# Reading a nanobody interface, swap by swap

The target is an archaeal YkgJ family cysteine cluster protein.

Target sequence: MEDLHYQCLKCGVCCFEIPGNYSKRIPLYPEEVDRLIDIAKKRNIEFKVIEDLVFPDILNENIIVLTYKIKFEKEIQSCPFYNDKRGCTIQKIKPIACKAYPLSLKQEDAYNFRIDIDPLCKFVNNDENYKRLRKIDWKEIKKVFEKEYENAEDHLRKNKKLMLKIRKLEAEKKINISRKISLKEFDICLREWDRVEITVE

Starting nanobody, numbered sequentially: EVQLVESGGGLVQPGGSLTLSCAASGSINRSGIRAWYRQAPGKKRELVAGISRFGDTKYADSVKGRFTISRDNAKNSVYLQMNSLRAEDTAVYYCAVIRKKPSKINHWGQGTLVTVSS

Predicted starting complex, target first:
Amino acid sequence: MEDLHYQCLKCGVCCFEIPGNYSKRIPLYPEEVDRLIDIAKKRNIEFKVIEDLVFPDILNENIIVLTYKIKFEKEIQSCPFYNDKRGCTIQKIKPIACKAYPLSLKQEDAYNFRIDIDPLCKFVNNDENYKRLRKIDWKEIKKVFEKEYENAEDHLRKNKKLMLKIRKLEAEKKINISRKISLKEFDICLREWDRVEITVE
Amino acid sequence: EVQLVESGGGLVQPGGSLTLSCAASGSINRSGIRAWYRQAPGKKRELVAGISRFGDTKYADSVKGRFTISRDNAKNSVYLQMNSLRAEDTAVYYCAVIRKKPSKINHWGQGTLVTVSS
């Protein structure tokens, strides 16, 4: 019996949108979007994003944007930076969520996240690996995903800093985030309101 | 509070070039549309160029092919490269943050004078 250690299989699962799977997403922070737009421009590659994690600020009539995600024009489409032969072509400057994959952040409520594992990753979904990883033992997960776990912790820390910044702004009455806006009312806000990005270092 | 400061204006000969800069300070909204407007004596303020958060641009017909707007979100700055300048480009140039909702007030800089003359 050998110790299990994660190795990327270059399968591209993290780089594809899977129809009907709404739990799979790779969040991009505004500064990461800036970097990727610059790279895409230099390479003459089309790269578009849509808003991901947002909050409606009813005091200022703004949509607060914390993260984006890649906009896919087709139902089955890879990330523009993925190549079948080489895998991810931006390995050295990957977004933090991509560095942490297959570990990801799952939102528990408006302000709280936990580290989770993507069952769609081919390494995780391998029959032998799945049996071992199915019993969520975080000591074992840390051993299997040493580097990815460190990146997932950094990702979680960044989200915690963002939530603290939002809570501080609320306490100072500089914003008012609605928790009981109806879906119809929220759709109106998305169409009509200006956007404001909130970031942390 | 948003403060916009234009710079780079001056006197230039026809056919010359200038680069205008607009730095934003305070708790700036990086998602807004940034724009350059201009106003010549006796004329209405007119849009020159606009740029979205993601780099999508729009130009007035009178400046297409001669002017280029660009944006550096990390520096909270917007630039207007003006080439092949003409006398009719003489104006006070203003940078702005354009609000999506019509009832909200746009933010304007103080303006920088560009004079194109022989």
């Amino acid at each position: 019996m050998e110790d299990l250690h994660y190795q990327c299989l270059k399968c591209g699962v993290c780089c594809f949108e899977i129809p009907g799977n709404y739990s799979k997403r790779i969040p991009l922070y505004p500064e990461e979007v800036d970097r990727l737009i610059d790279i895409a421009k230099k390479r003459n590659i089309e790269f578009k994003v849509i808003e991901d994690l947002v909050f409606p600020d009813i005091l200022n009539e703004n949509i607060i944007v914390l993260t984006y995600k890649i906009k896919f024009e087709k139902e089955i489409q890879s990330c523009p930076f993925y190549n079948d032969k080489r895998g991810c072509t931006i390995q050295k400057i990957k977004p933090i969520a991509c560095k942490a994959y297959p570990l990801s952040l799952k939102q528990e409520d408006a302000y709280n996240f936990r580290i989770d594992i993507d069952p769609l990753c081919k390494f995780v979904n391998n029959d032998e690996n799945y049996k071992r990883l199915r019993k969520i033992d975080w000591k074992e997960i840390k051993k299997v995903f040493e580097k990815e776990y460190e990146n997932a912790e950094d990702h979680l820390r960044k989200n915690k800093k963002l939530m603290l910044k939002i809570r501080k702004l609320e306490a100072e009455k500089k914003i008012n985030i609605s928790r009981k806006i109806s879906l119809k009312e929220f759709d109106i806000c998305l169409r009509e309101w200006d956007r404001v990005e909130i970031t942390v270092e | 509070e948003v403060q916009l400061v234009e710079s780079g204006g001056g006197l230039v000969q026809p056919g010359g070039s200038l680069t205008l800069s607009c730095a934003a300070s305070g708790s700036i909204n990086r998602s807004g549309i940034r724009a350059w407007y201009r106003q010549a004596p006796g004329k209405k303020r007119e849009l020159v160029a606009g740029i979205s958060r993601f780099g999508d641009t729009k130009y007035a017909d009178s400046v297409k092919g001669r002017f280029t707007i660009s944006r550096d979100n990390a520096k909270n700055s917007v630039y207007l490269q003006m080439n092949s300048l003409r006398a009719e480009d003489t104006a006070v140039y203003y940078c702005a943050v354009i609000r999506k909702k019509p009832s909200k007030i746009n933010h304007w800089g103080q303006g920088t004078l560009v004079t194109v003359s022989s």

None of these binders has been made or tested, so every structure and binding effect is a prediction.

## CDR1 and the target strand around V196

Q: Should I expect the binder swaps N29E+F54W to leave binding intact, or change it?

A: Expect a large change for the worse. In the starting binder, N29 hydrogen-bonds to the backbone of target R195, and F54 rests against target V33, I37, V49 and Y68. The candidate cannot be placed reliably on the target. Tryptophan may crowd that patch, or glutamate may be repelled by target E197, but the effects cannot be separated.

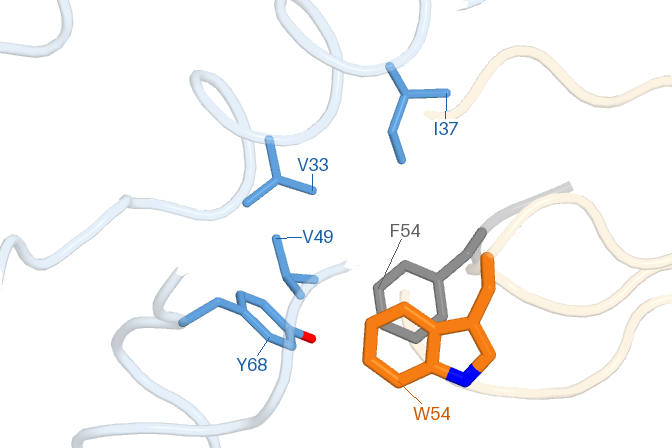
F54W is overlaid on the earlier pose near target V33, I37, V49 and Y68, with the old side chain gray, the new one orange and target residues blue. Dashes in these pictures mark polar contacts in a single prediction; the discussion ignores those that don't recur across predictions.

Q: Would ordering N29Q+R99S give me a better binder than I have now?

A: Yes, a better one by prediction, and it becomes the current lead. Binder Q29 pairs backbone to backbone with target E197, while S99 replaces a salt bridge to target D194 with a hydrogen bond. Binder I28 gains contact with target L169 and V196, and binder S31 trades its bond to target E197 for backbone pairing with R195. CDR1 may fit this strand better, though neither swap can take sole credit.

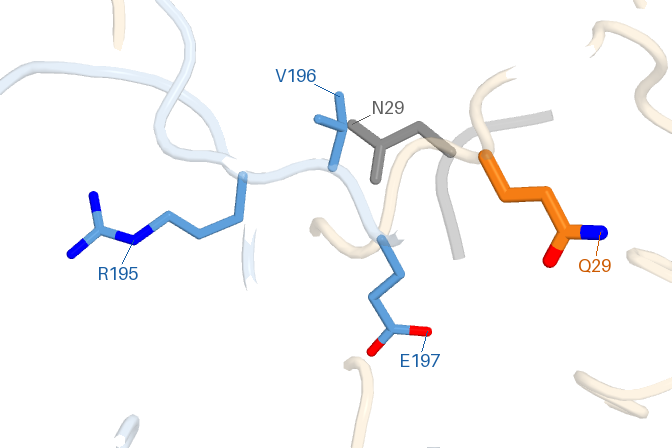
N29Q is shown beside target R195, V196 and E197.

Q: Could you tell me whether Q29F+I98V binds more tightly or more loosely than the current lead?

A: More tightly, as modelled, and both swaps carry forward. Binder position 29 gives up its backbone bond to target E197 and lays a ring against target L169 and V196. Binder I98 only grazes target D194, and V98 has no lasting contact. Covering nonpolar surface with F29 is a plausible explanation, but this pair does not isolate it.

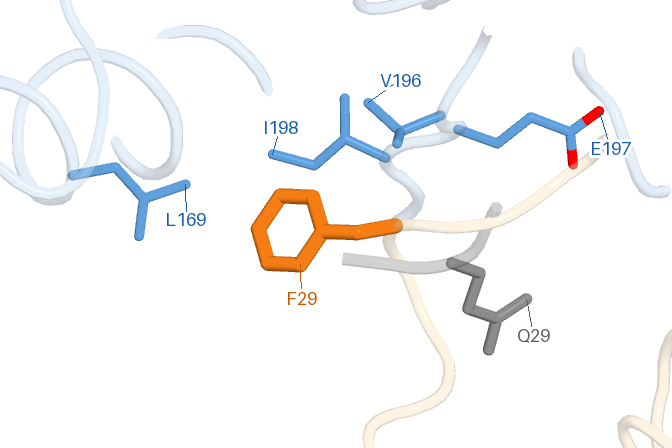
Q29F is shown with target L169, V196, E197 and I198.

## CDR2 and the charged contacts

Q: Can you determine whether binding rises after R30E+R53S?

A: Predicted binding falls sharply. Binder R53 forms salt bridges with target D34 and E197 and hydrogen-bonds to the backbone of target P30, while binder R30 only brushes the target in this lead. No trustworthy arrangement emerges for the candidate. Removing two positive charges and adding a negative one probably suits this acidic surface poorly.

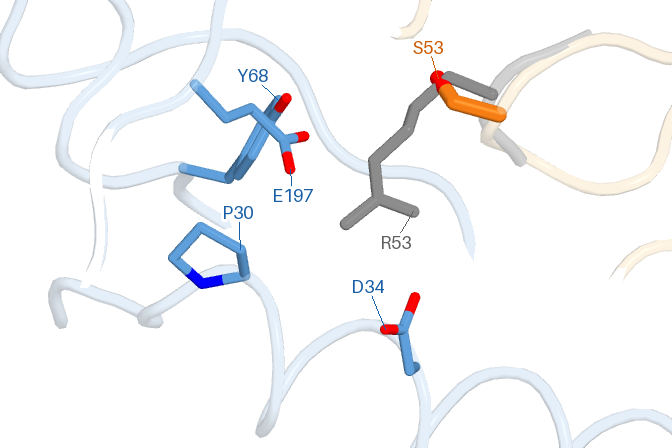
R53S is overlaid on the earlier pose near target P30, D34, Y68 and E197.

Q: Does K100F give better affinity than the current lead has?

A: No, predicted affinity is probably poorer. Binder K100 sits near the like charge of target R195, but also hydrogen-bonds to the backbone of target R191. Phenylalanine loses that bond while keeping the one from its own backbone to target D194. The loss may outweigh both the charge relief and new hydrogen bonds from binder G32 and K104.

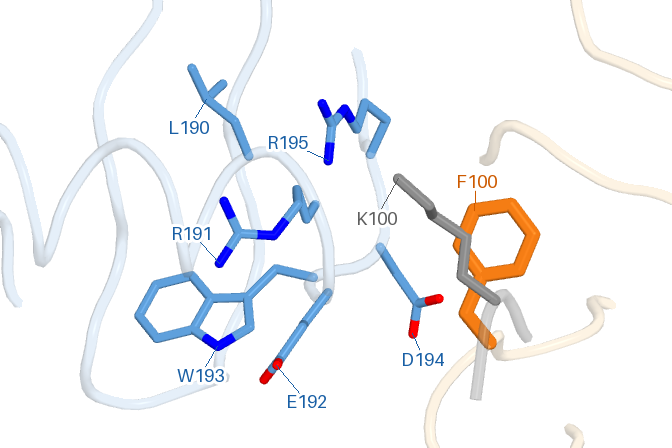
K100F is shown beside target residues L190 through R195.

Q: Should I expect F54R to leave binding intact, or change it?

A: Expect it to become much worse. Binder F54 covers target V33, I37, V49 and Y68, whereas the arginine version finds no dependable placement. This largely nonpolar patch likely offers a charged group little compensation for leaving water.

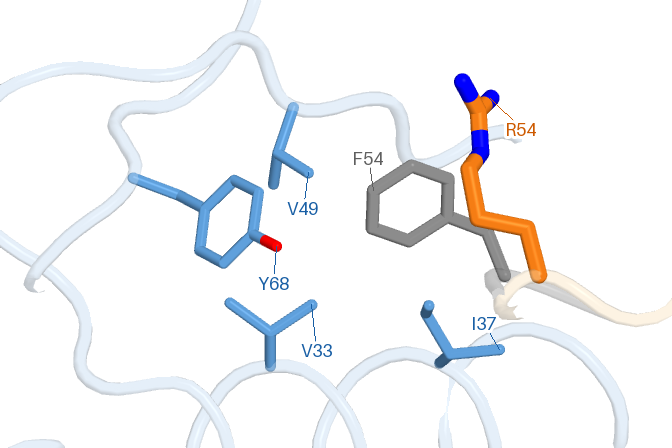
F54R is shown with target V33, I37, V49 and Y68.

Q: Would ordering R30S+R53S give me a better binder?

A: No, a far worse one is predicted, with no clear binding geometry. Serine is short and neutral, so it cannot reproduce binder R53's salt bridges to target D34 and E197. No negative charge is added here, which suggests that losing the two arginines is damaging enough.

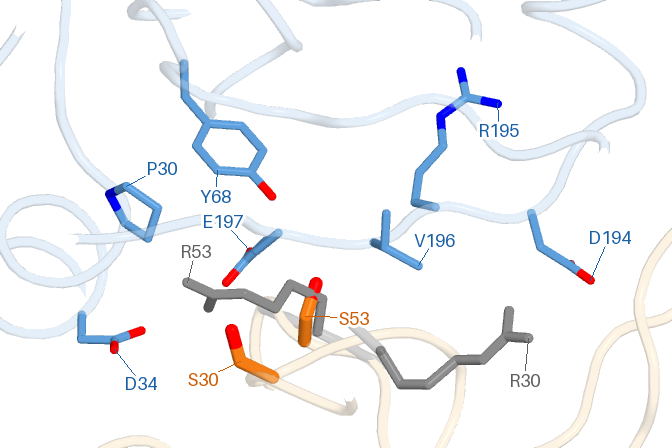
R30S+R53S is overlaid on the earlier pose near target P30, D34, Y68 and D194 through E197.

Q: Would you tell me whether S31R+R53S binds more tightly or more loosely than the current lead?

A: Much more loosely, the prediction says. Binder S31 hydrogen-bonds to the backbone of target R195, and binder R53 bridges target D34 and E197. The candidate's contacts are too uncertain to read. An arginine at 31 preserves net charge without rescuing the design, so the charge's location may matter, or the larger residue may crowd the strand.

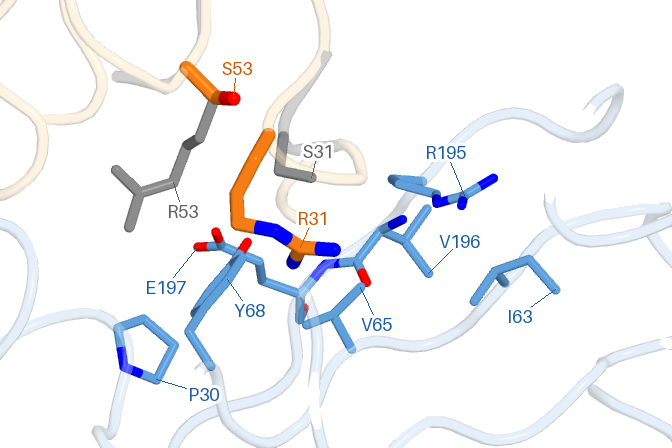
S31R+R53S is overlaid on the earlier pose near target P30, Y68, R195 and E197.

Q: Does binding rise after F54Y+K100D?

A: No, computed binding falls steeply, and the complex is left unresolved. Tyrosine adds a hydroxyl where binder F54 meets target I37 and V49. Aspartate replaces binder K100, which reaches the backbone of target R191, with a short acid near target E192 and D194. Either swap could be responsible.

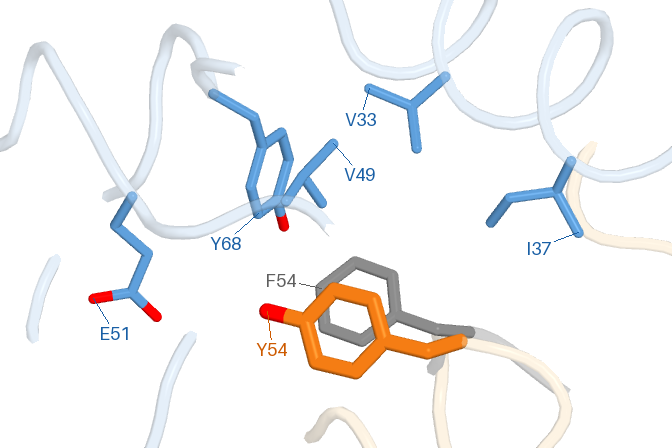
F54Y is overlaid on the earlier pose near target V33, I37, V49, E51 and Y68.

## CDR1 side chains and the neighboring loops

Q: Does F29P give better affinity than the current lead has?

A: No, poorer affinity is predicted. Binder F29 lies against target L169 and V196, while proline merely skims target E197. This single swap supports a role for the ring's nonpolar contact, although proline may also restrict the loop's shape.

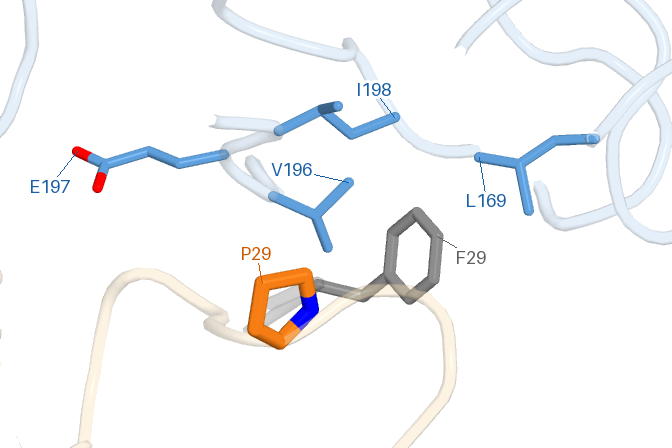
F29P is shown with target L169, V196, E197 and I198.

Q: Should I expect G32Y to leave binding intact, or change it?

A: Expect a change for the better, making this the current lead. Binder G32 hardly meets target R195. Tyrosine rests against target Y68 and R195, hydrogen-bonds to target E51 and Y68, and pairs its backbone with that of R195. A ring with a polar tip seems well matched to this mixed surface. Elsewhere, binder R30 settles against target E197, and binder F54 loses contact with target V33.

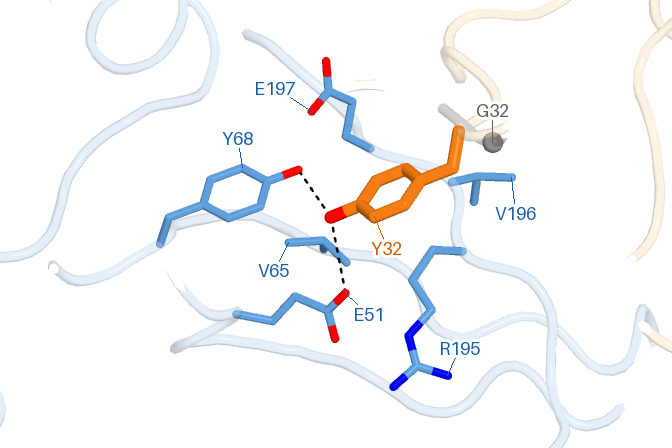
G32Y is shown with target E51, V65, Y68 and R195 through E197.

Q: Would ordering R53I+K100R give me a better binder than I have now?

A: No, the prediction is far worse and offers no credible docked structure. Isoleucine cannot replace binder R53's salt bridges to target D34 and E197, or its hydrogen bonds to target P30 and Y68. K100R keeps the binder's charge near target E192 and D194, so R53I is the likelier cause, though it is not tried alone.

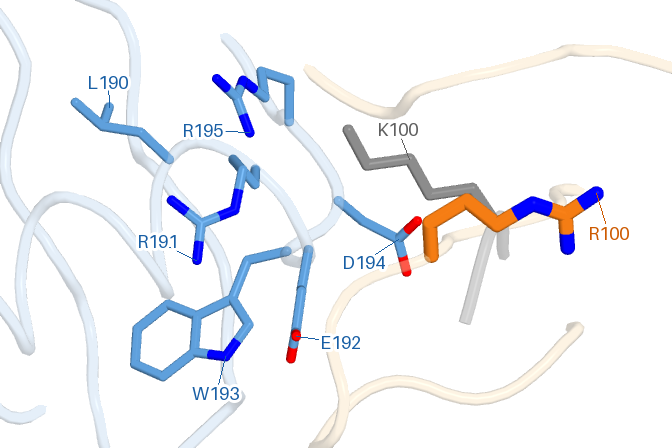
K100R is overlaid on the earlier pose beside target L190 through R195.

Q: Could you tell me whether R30F binds more tightly or more loosely than the current lead?

A: More loosely, as modelled. In this lead, binder R30 forms salt bridges with target D34 and E197 and pairs with the backbone of E197. Phenylalanine instead leans on target D194 and V196. Binder F54 regains target V33, but binder Y32 stops resting against target Y68. The new contacts apparently do not repay the lost ones.

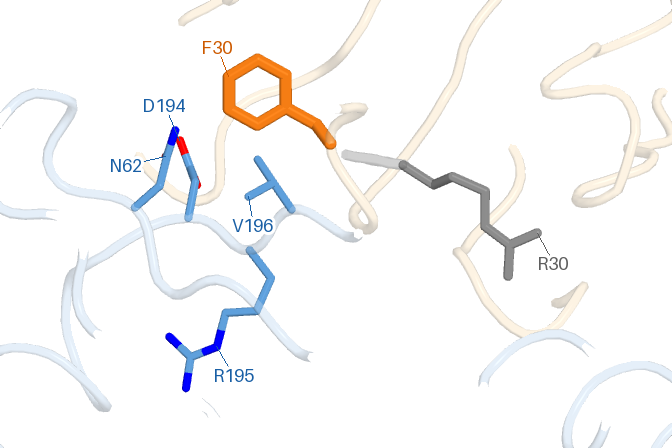
R30F is shown near target N62, D194, R195 and V196, with the old binder laid onto the new pose.

Q: Can you determine whether binding rises after R30V+Y32V?

A: It is predicted to fall a long way. Both binder valines keep their backbone pairing with the target strand, and binder I28 adds bonds to target T199. However, the salt bridges from position 30 disappear, as do the hydrogen bonds from position 32 to target E51 and Y68. Backbone pairing seems insufficient without those side chains.

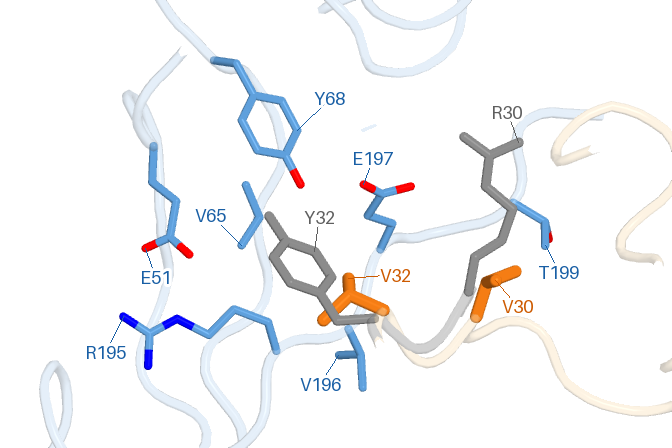
R30V+Y32V is shown with target E51, Y68, R195, E197 and T199.

Q: Does Y32P+K101R give better affinity than the current lead has?

A: No, computed affinity is poorer. Binder P32 still touches target R195 but loses tyrosine's hydrogen bonds, having neither a hydroxyl nor a backbone NH. Binder R101 keeps the salt bridge to target E61 and shifts from target E192 to W193. The losses at 32 are the more plausible cause, though the swaps are not separated.

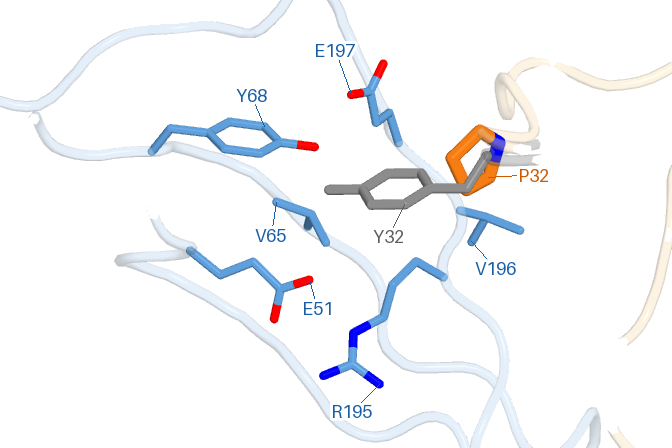
Y32P is shown with target E51, V65, Y68 and R195 through E197.

## The whole interface

The best design in the series carries N29F+G32Y+I98V+R99S relative to the start. It is predicted to bind far better, with moderate confidence in its modelled interface.

Final sequence: EVQLVESGGGLVQPGGSLTLSCAASGSIFRSYIRAWYRQAPGKKRELVAGISRFGDTKYADSVKGRFTISRDNAKNSVYLQMNSLRAEDTAVYYCAVVSKKPSKINHWGQGTLVTVSS

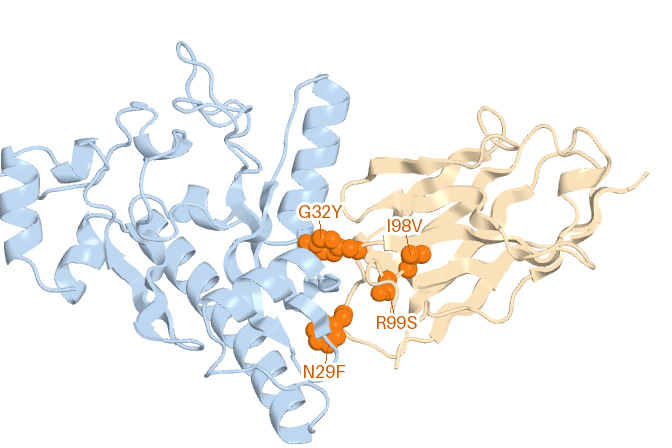
The final complex shows the target in pale blue and the binder in pale orange, with side chains that differ from the start as orange spheres.

The predictions favor a CDR1 that pairs its backbone with target R195 and E197 while its side chains reach the surrounding surface. That means a nonpolar ring at binder 29 for target L169 and V196, arginine at 30 for target D34 and E197, and tyrosine at 32 for target E51 and Y68.

In CDR2, they favor phenylalanine at 54 against target I37, V49 and Y68, and arginine at 53 beside target D34 and E197, although R53 is only ever replaced alongside another swap. In CDR3, lysine at 100 is probably worth keeping, while the separate value of V98 and S99 is unknown. The predictions argue against stripping the binder's arginines from the acidic patch, placing a charge at 54, or trading the CDR1 rings for proline.